Mutating a minibinder against a gammaproteobacterial Hpt domain-containing protein

Target sequence: MSNELPPIVDEITLNELRELLEDGFAELLRTYLNDLDADSRILEQRCMGGDAEELRKIAHKLKSASASVGAKRLSAIAFELEQMGREDELGGAVPALMRFAACAKATREALKAAMD

Starting minibinder, 94 residues: SRLATRQRALKMYADGVIAQAAAANGGGNLPPRLRRLIRRARRLLGQYAQIVEEAEERHGEDDDEAVLAAVDQEEKRALRDELLATLRQIKRFA

The two are predicted to dock like this:
């Protein structure tokens, strides 16, 4: 059931972060979304350049940051890319990058709505 | 665990605040007050992480969650409050 696809955003996590961070909640999400835009471009560059170690590093950063803000689906895709980089097996990287880009768009919309 | 997710998010927020303030102040030659505030924020994050780590170790066998949560919750809240206040001061440098 939940193992097929994680939710785009985990509302339980987001509600807990609102309580934890108070006025810092929106600032955290805004920072995450700005970093997501920049790091998505880097992720694409590392996939196209074929540098497995650099791909692993940026994918790991995206996985960890996404999990921390409740962006579980995006985190799962970043984990796939991280594993490809770790194993230096990039045959699936372009299809995974395409799924990442589509998911990132949906994630941005959901998190922007959560800031209101 | 949910405790660990909250701790990681708090750290991510704090690291972002610290990084922005450091960048605004030359990165390597930070004002002495900013350096002291960053050290304090790092210490508070460490104390918070330790509470989470200890709680996770205890819950592996035991169902004392209500008692541990009550004690940990007040201490965590105080640490969180002090950390957020420290971060607000750091943000003034950015």
């Amino acid at each position: 059931m939940s193992n097929e696809l994680p939710p785009i955003v985990d509302e339980i996590t987001l509600n807990e972060l609102r309580e934890l961070l108070e006025d810092g909640f929106a600032e955290l999400l805004r920072t995450y979304l700005n970093d997501l835009d920049a790091d998505s471009r880097i992720l694409e560059q590392r996939c196209m350049g074929g540098d497995a170690e650099e791909l692993r590093k940026i994918a790991h950063k995206l996985k960890s940051a996404s999990a921390s803000v409740g962006a579980k689906r995006l985190s799962a895709i970043a984990f796939e890319l991280e594993q490809m980089g770790r194993e230096d097996e990039l045959g699936g990287a372009v299809p995974a990058l395409m799924r990442f880009a589509a998911c990132a768009k949906a994630t941005r919309e959901a998190l922007k709505a959560a800031m209101d | 665990s949910r405790l660990a997710t909250r701790q990681r998010a708090l750290k991510m927020y704090a690291d972002g605040v610290i990084a922005q303030a450091a960048a605004a102040n030359g990165g390597g030659n930070l004002p002495p007050r900013l350096r002291r505030l960053i050290r304090r924020a790092r210490r508070l994050l460490g104390q918070y992480a330790q509470i989470v780590e200890e709680a996770e170790e205890r819950h592996g066998e035991d169902d004392d969650e209500a008692v541990l949560a009550a004690v940990d919750q007040e201490e965590k809240r105080a640490l969180r409050d002090e950390l957020l206040a420290t971060l607000r001061q750091i943000k003034r440098f950015a």

The site on this Hpt domain-containing protein was mostly helical. It combined nonpolar residues (L17, L20, L21, L28, A65, V69) with acidic ones (E16, E19, E27 and, in a loop, E22). The binder faced it with helices 1 and 3. All structures and effects on binding were computed, and none came from an experiment. Below, mutated residues are the binder's and their contact partners are the target's.

1. The first round made R6K/E54D. R6, in helix 1, had hydrogen-bonded to the E16 backbone and rested on L20; E54, in helix 2, had no steady contact. With these mutations, recognition of the target was predicted to improve, and the variant became the current lead. K6 lay against E16 and L20 without the hydrogen bond. Lysine may have fitted this acidic edge better, though neither mutation was tested alone.

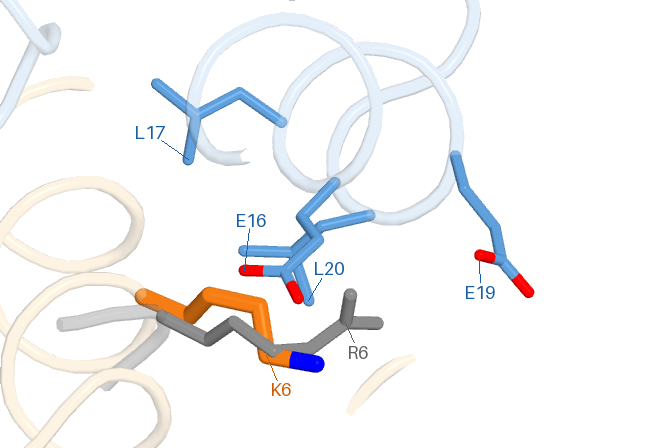
R6K, with the old side chain gray, the new one orange, and target E16, L17, E19 and L20 blue. Dashes in these pictures mark polar contacts in a single prediction; the text counts only contacts that most of the models share.

2. Q73L/A85D changed two helix 3 residues with no lasting target contact. Predicted affinity was about the same, and the current lead was kept. Neither new side chain engaged the target, which probably explained the tolerance.

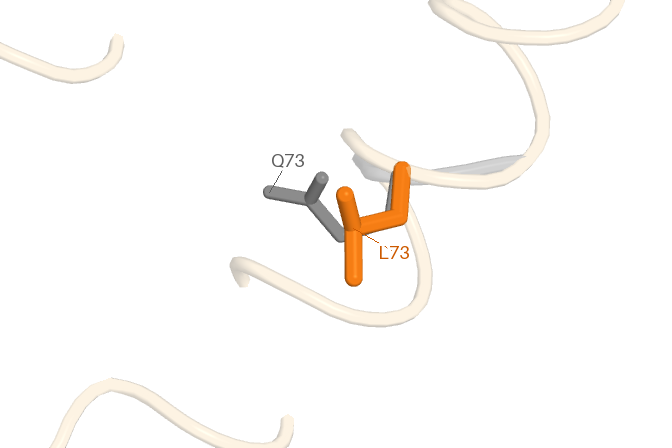
Q73L, with no target residue near enough to draw.

3. T5S/M12S altered helix 1, where T5 had grazed T13, A67 and S68, and M12 had nestled against L28, A65 and V69. Scoring placed the pair far below the current lead. No reliable bound arrangement emerged, plausibly because serine was too small and polar to cover methionine's nonpolar patch.

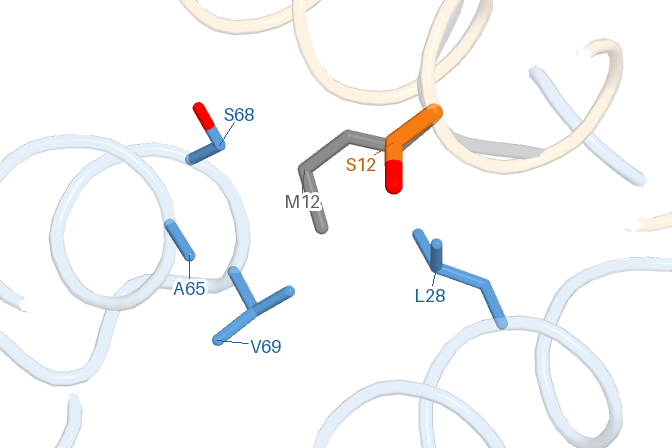
M12S laid onto the earlier design's pose, with target L28, A65, S68 and V69.

4. K6F/R8F replaced the lysine lying on E16 and L20 and a helix 1 arginine that brushed S68. Following these mutations, the binder was predicted to bind far more weakly. F6 met E16 and L17, F8 met S64, A65 and S68, and binder A9 lost L17. The rings may have unseated helix 1, while also removing positive charge near an acidic site.

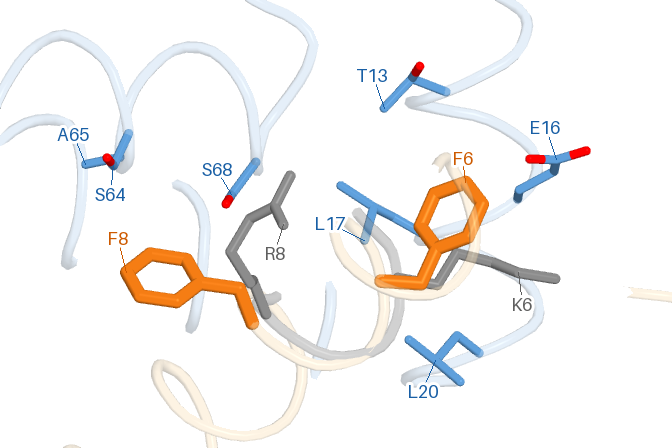
K6F/R8F with target T13, E16, L17, L20, S64, A65 and S68.

5. K6P/L84D changed the same lysine and helix 3's L84, which had leaned on E22. Were both made, recognition was expected to deteriorate sharply. P6 only skimmed E16, L17 and L20, D84 had no steady partner, and binder R80 lost its salt bridge to E22. Proline could have strained the helix, and E22 could have repelled aspartate.

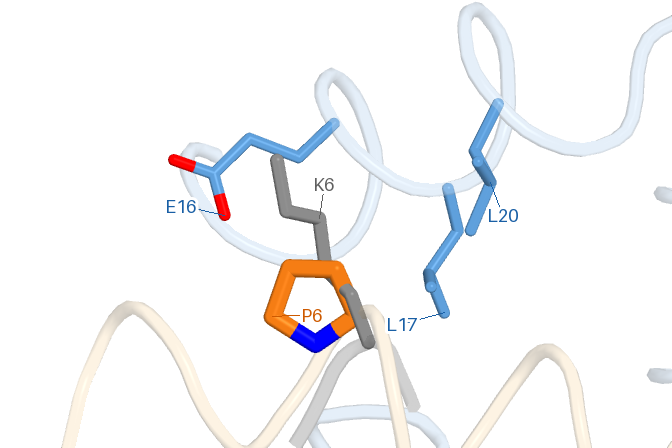
K6P with target E16, L17 and L20.

6. A9N/R80Q involved both contact helices. A9 had sat on L17, while R80 had rested on L20, hydrogen-bonded to the E19 and L20 backbones and paired with E22. Predicted affinity worsened greatly, and the binder could not be placed with confidence. Asparagine may have crowded L17, and neutral glutamine could not supply a salt bridge.

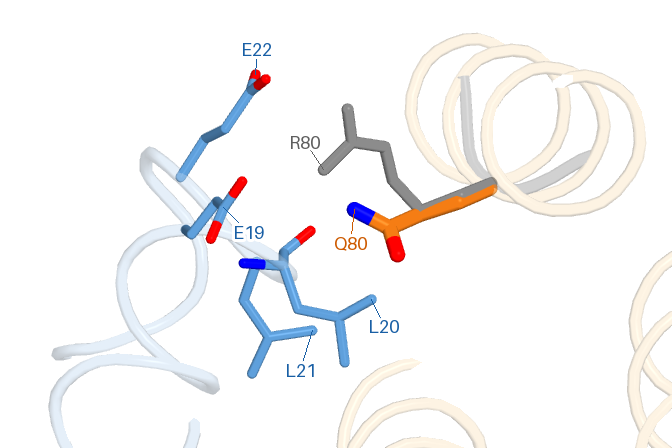
R80Q laid onto the earlier design's pose, with target E19, L20, L21 and E22.

7. R2E/L84F replaced helix 1's salt-bridge partner for E16 and the leucine beside E22. The calculation ranked the pair far below the current lead. E2 lay against E16, and F84 against L21. Repulsion between the glutamates was a likely cost, though the ring's share was unresolved.

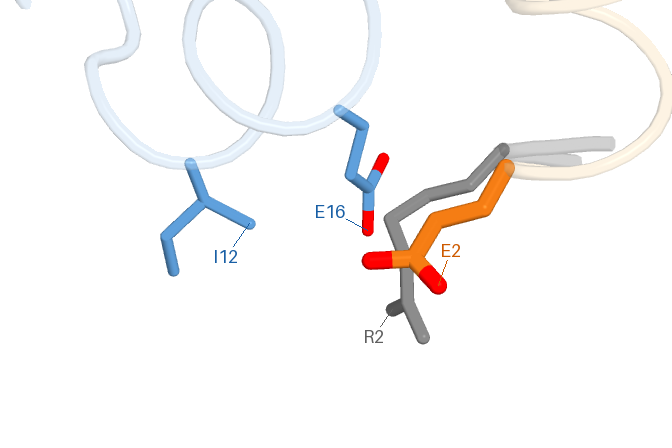
R2E with target I12 and E16.

8. T5S/R8D changed two residues that had lightly touched S68, with T5 also near T13 and A67. Afterward, modelled binding was weaker. Both positions still grazed S68, but binder A9 lost L17, while R2 settled on E16 and L84 on L21. Added negative charge may have suited the acidic site poorly. The milder loss than in round 3, which shared T5S, pointed toward M12S as a major cost there.

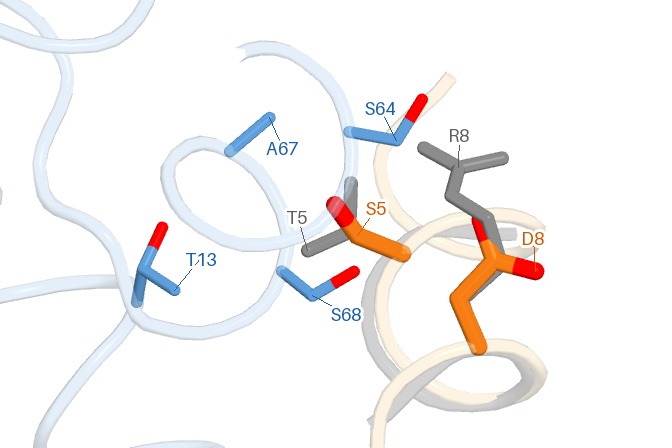
T5S/R8D with target T13, S64, A67 and S68.

9. M12V/L84A shortened the side chains that had met L28, A65 and V69, and E22, respectively. With both made, recognition was predicted to deteriorate greatly. The model gave no dependable binding mode. Both replacements were nonpolar, suggesting that reach or shape mattered at one or both positions.

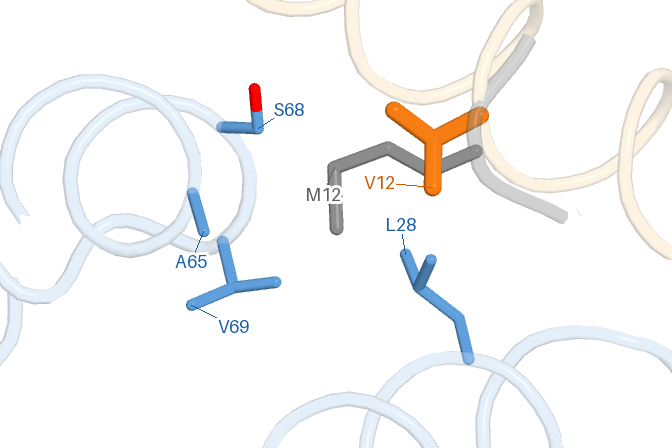
M12V with target L28, A65, S68 and V69.

10. R2F/Y48I replaced the arginine paired with E16 and a helix 2 tyrosine at the fringe of L20. Computed affinity fell steeply. Neither new residue held a contact, although binder A9 gained S68. Losing the charge pair may have hurt, as may altered packing around position 48.

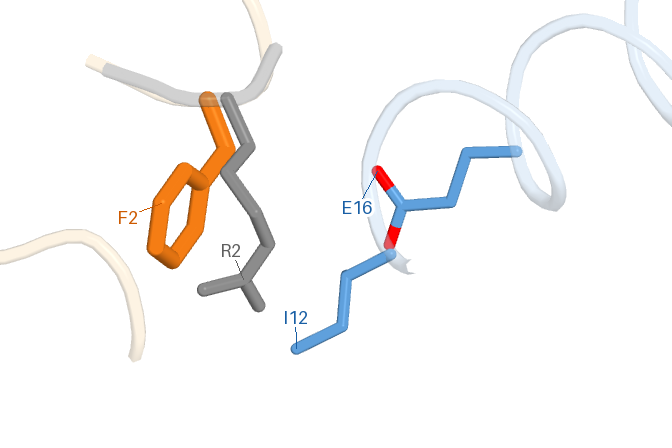
R2F with target I12 and E16.

11. L3A/L83I changed leucines in helices 1 and 3, neither in steady contact with the target. Scoring placed the variant above the current lead, which it replaced, carrying R6K/E54D along. A3 and I83 also stayed off the target, but binder L10 gained L21. A small shift in helix packing was a possible, indirect cause.

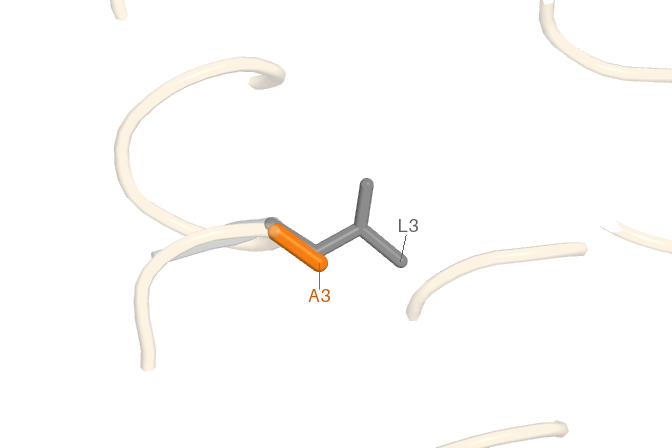
L3A, with no target residue close enough to show.

12. R80N/L84N replaced the arginine that held E19, L20 and E22 and the leucine that now lay on L21 and E22. Following the change, predicted binding was far weaker. N80 kept only packing against L20, and N84 hydrogen-bonded to that residue's backbone. Binder K6 lost L20, and A9 gained S68. The new bond apparently could not replace arginine's network and leucine's packing.

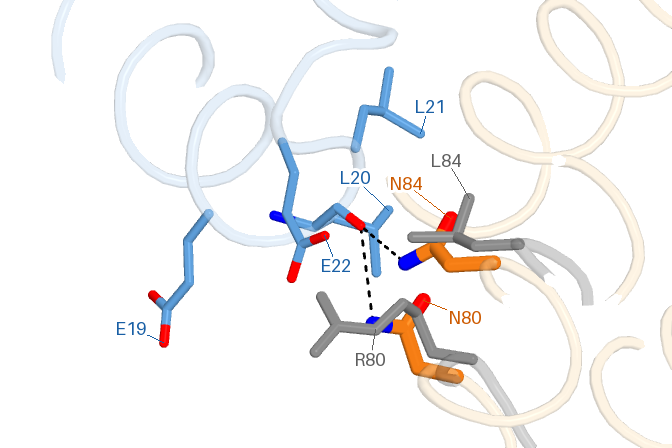
R80N/L84N with target E19, L20, L21 and E22.

13. K6R/L84Q restored arginine where lysine had met E16 and L20, and exchanged the leucine on L21 and E22. With this pair, recognition was expected to deteriorate severely. R6 packed only against E16, and Q84 hydrogen-bonded to the L20 backbone. Binder R80 lost its backbone bonds, and L10 lost L21. Glutamine may have competed with R80 for the target backbone.

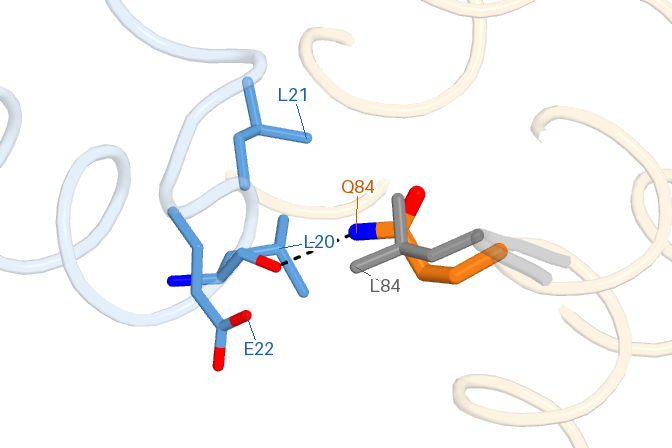
L84Q with target L20, L21 and E22.

14. R2T/R80N removed two arginines: R2, which in the current lead rested on I12, and R80, at E19, L20 and E22. Predicted affinity worsened. T2 grazed E16, and N80 kept packing and a backbone bond at L20 but no salt bridge. Binder M12 gained Y32, while L10 lost L21. The smaller drop than in round 12 hinted that L84N had added to that loss.

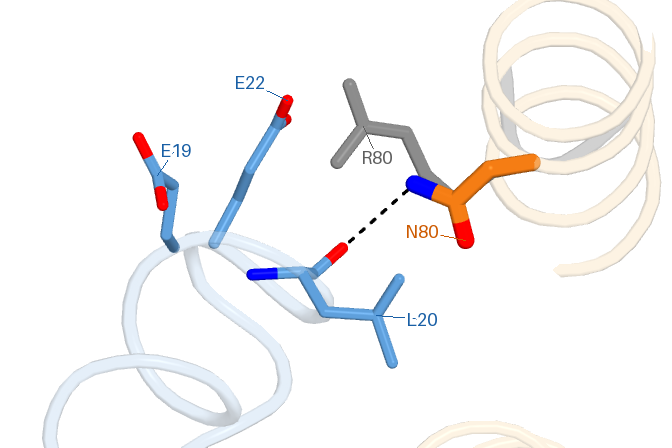
R80N with target E19, L20 and E22.

15. R8N/L10V altered helix 1, where R8 had brushed S68 and L10 had pressed against L21. The prediction put it far below the current lead. N8 packed against S68 and hydrogen-bonded to it, V10 met L20 instead of L21, and binder L84 lost E22. Valine, shorter and less suited to helices, may have cost more than the new bond returned.

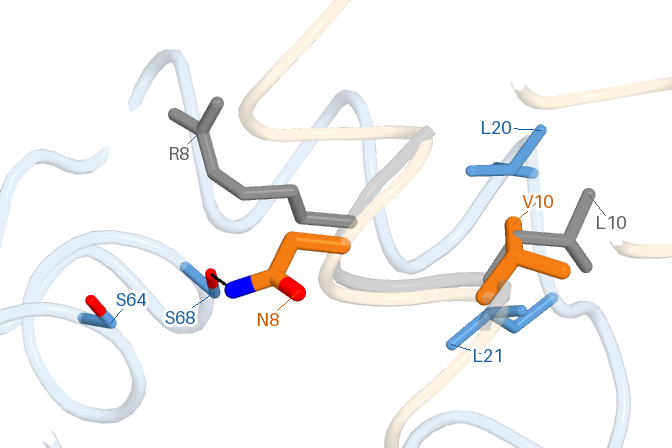
R8N/L10V with target L20, L21, S64 and S68.

16. K6D/L84E put acids where K6 had touched E16 and L20, and L84 had touched L21 and E22. Following these mutations, the binder was expected to bind far more weakly. No trustworthy complex was obtained, plausibly because E16 and E22 repelled the new carboxylates.

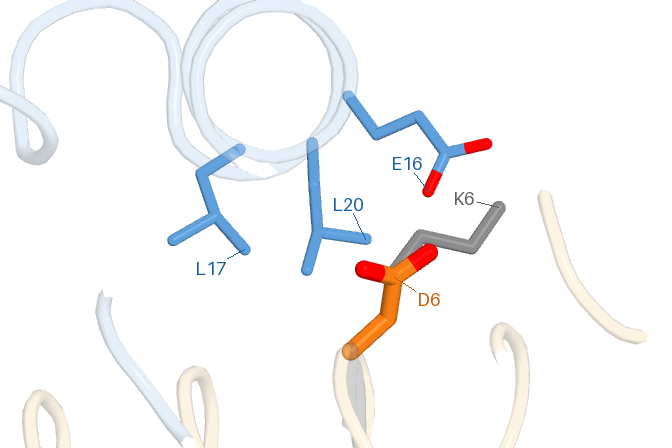
K6D laid onto the earlier design's pose, with target E16, L17 and L20.

17. R8Q/Y13V changed the arginine near S68 and the helix 1 tyrosine spanning L21, G24, E27 and L28. Were both made, recognition was predicted to deteriorate greatly. V13 reached only L21 and L28, Q8 lay on S68, and binder R88 gained salt bridges to E22 and D23. These gains seemingly could not offset losing the broad ring.

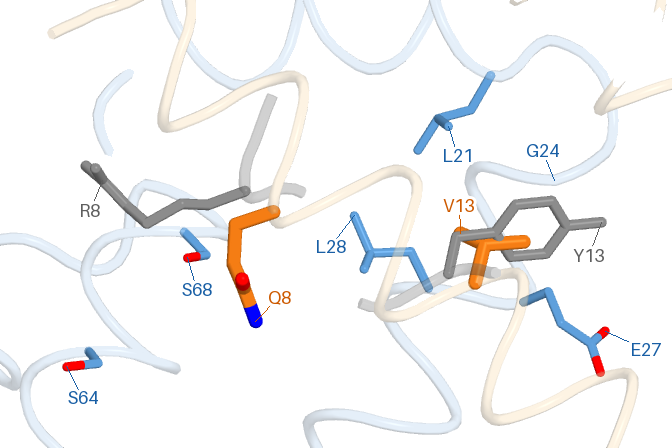
R8Q/Y13V with target L21, G24, E27, L28, S64 and S68.

The best design came from round 11 and carried L3A/R6K/E54D/L83I. It ranked far above the start, with a confidently predicted interface.

Final sequence: SRAATKQRALKMYADGVIAQAAAANGGGNLPPRLRRLIRRARRLLGQYAQIVEDAEERHGEDDDEAVLAAVDQEEKRALRDEILATLRQIKRFA

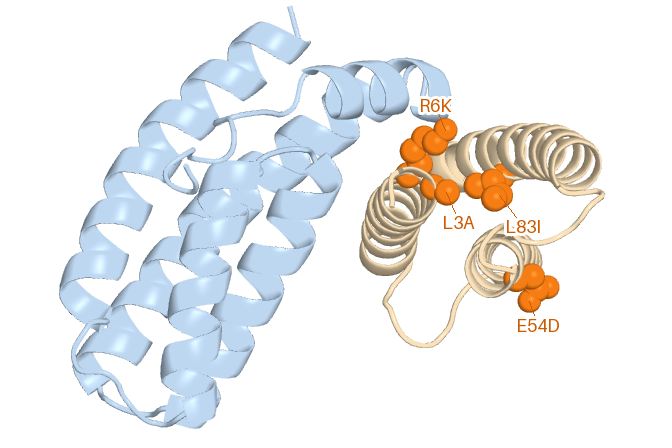
The final complex, with the target pale blue, the binder pale orange, and side chains that differ from the start as orange spheres.

Because mutations came in pairs, preferences at single positions remained inferences. In binder helix 1, the predictions favored close nonpolar packing: small A9 on L17, L10 on L21, long M12 on L28 and A65, and aromatic Y13 across L21, G24, E27 and L28. They also favored positive R2 and K6 near target E16. In helix 3, they favored R80, for its backbone hydrogen bonds and E22 salt bridge, and L84 against L21 and E22; K91 paired with E27 but was never varied. Pairs that put acids beside target E16 or E22, shortened the main packing residues or introduced phenylalanine at the interface all fared poorly. The predicted gains came from conservative swaps and changes outside the contact surface.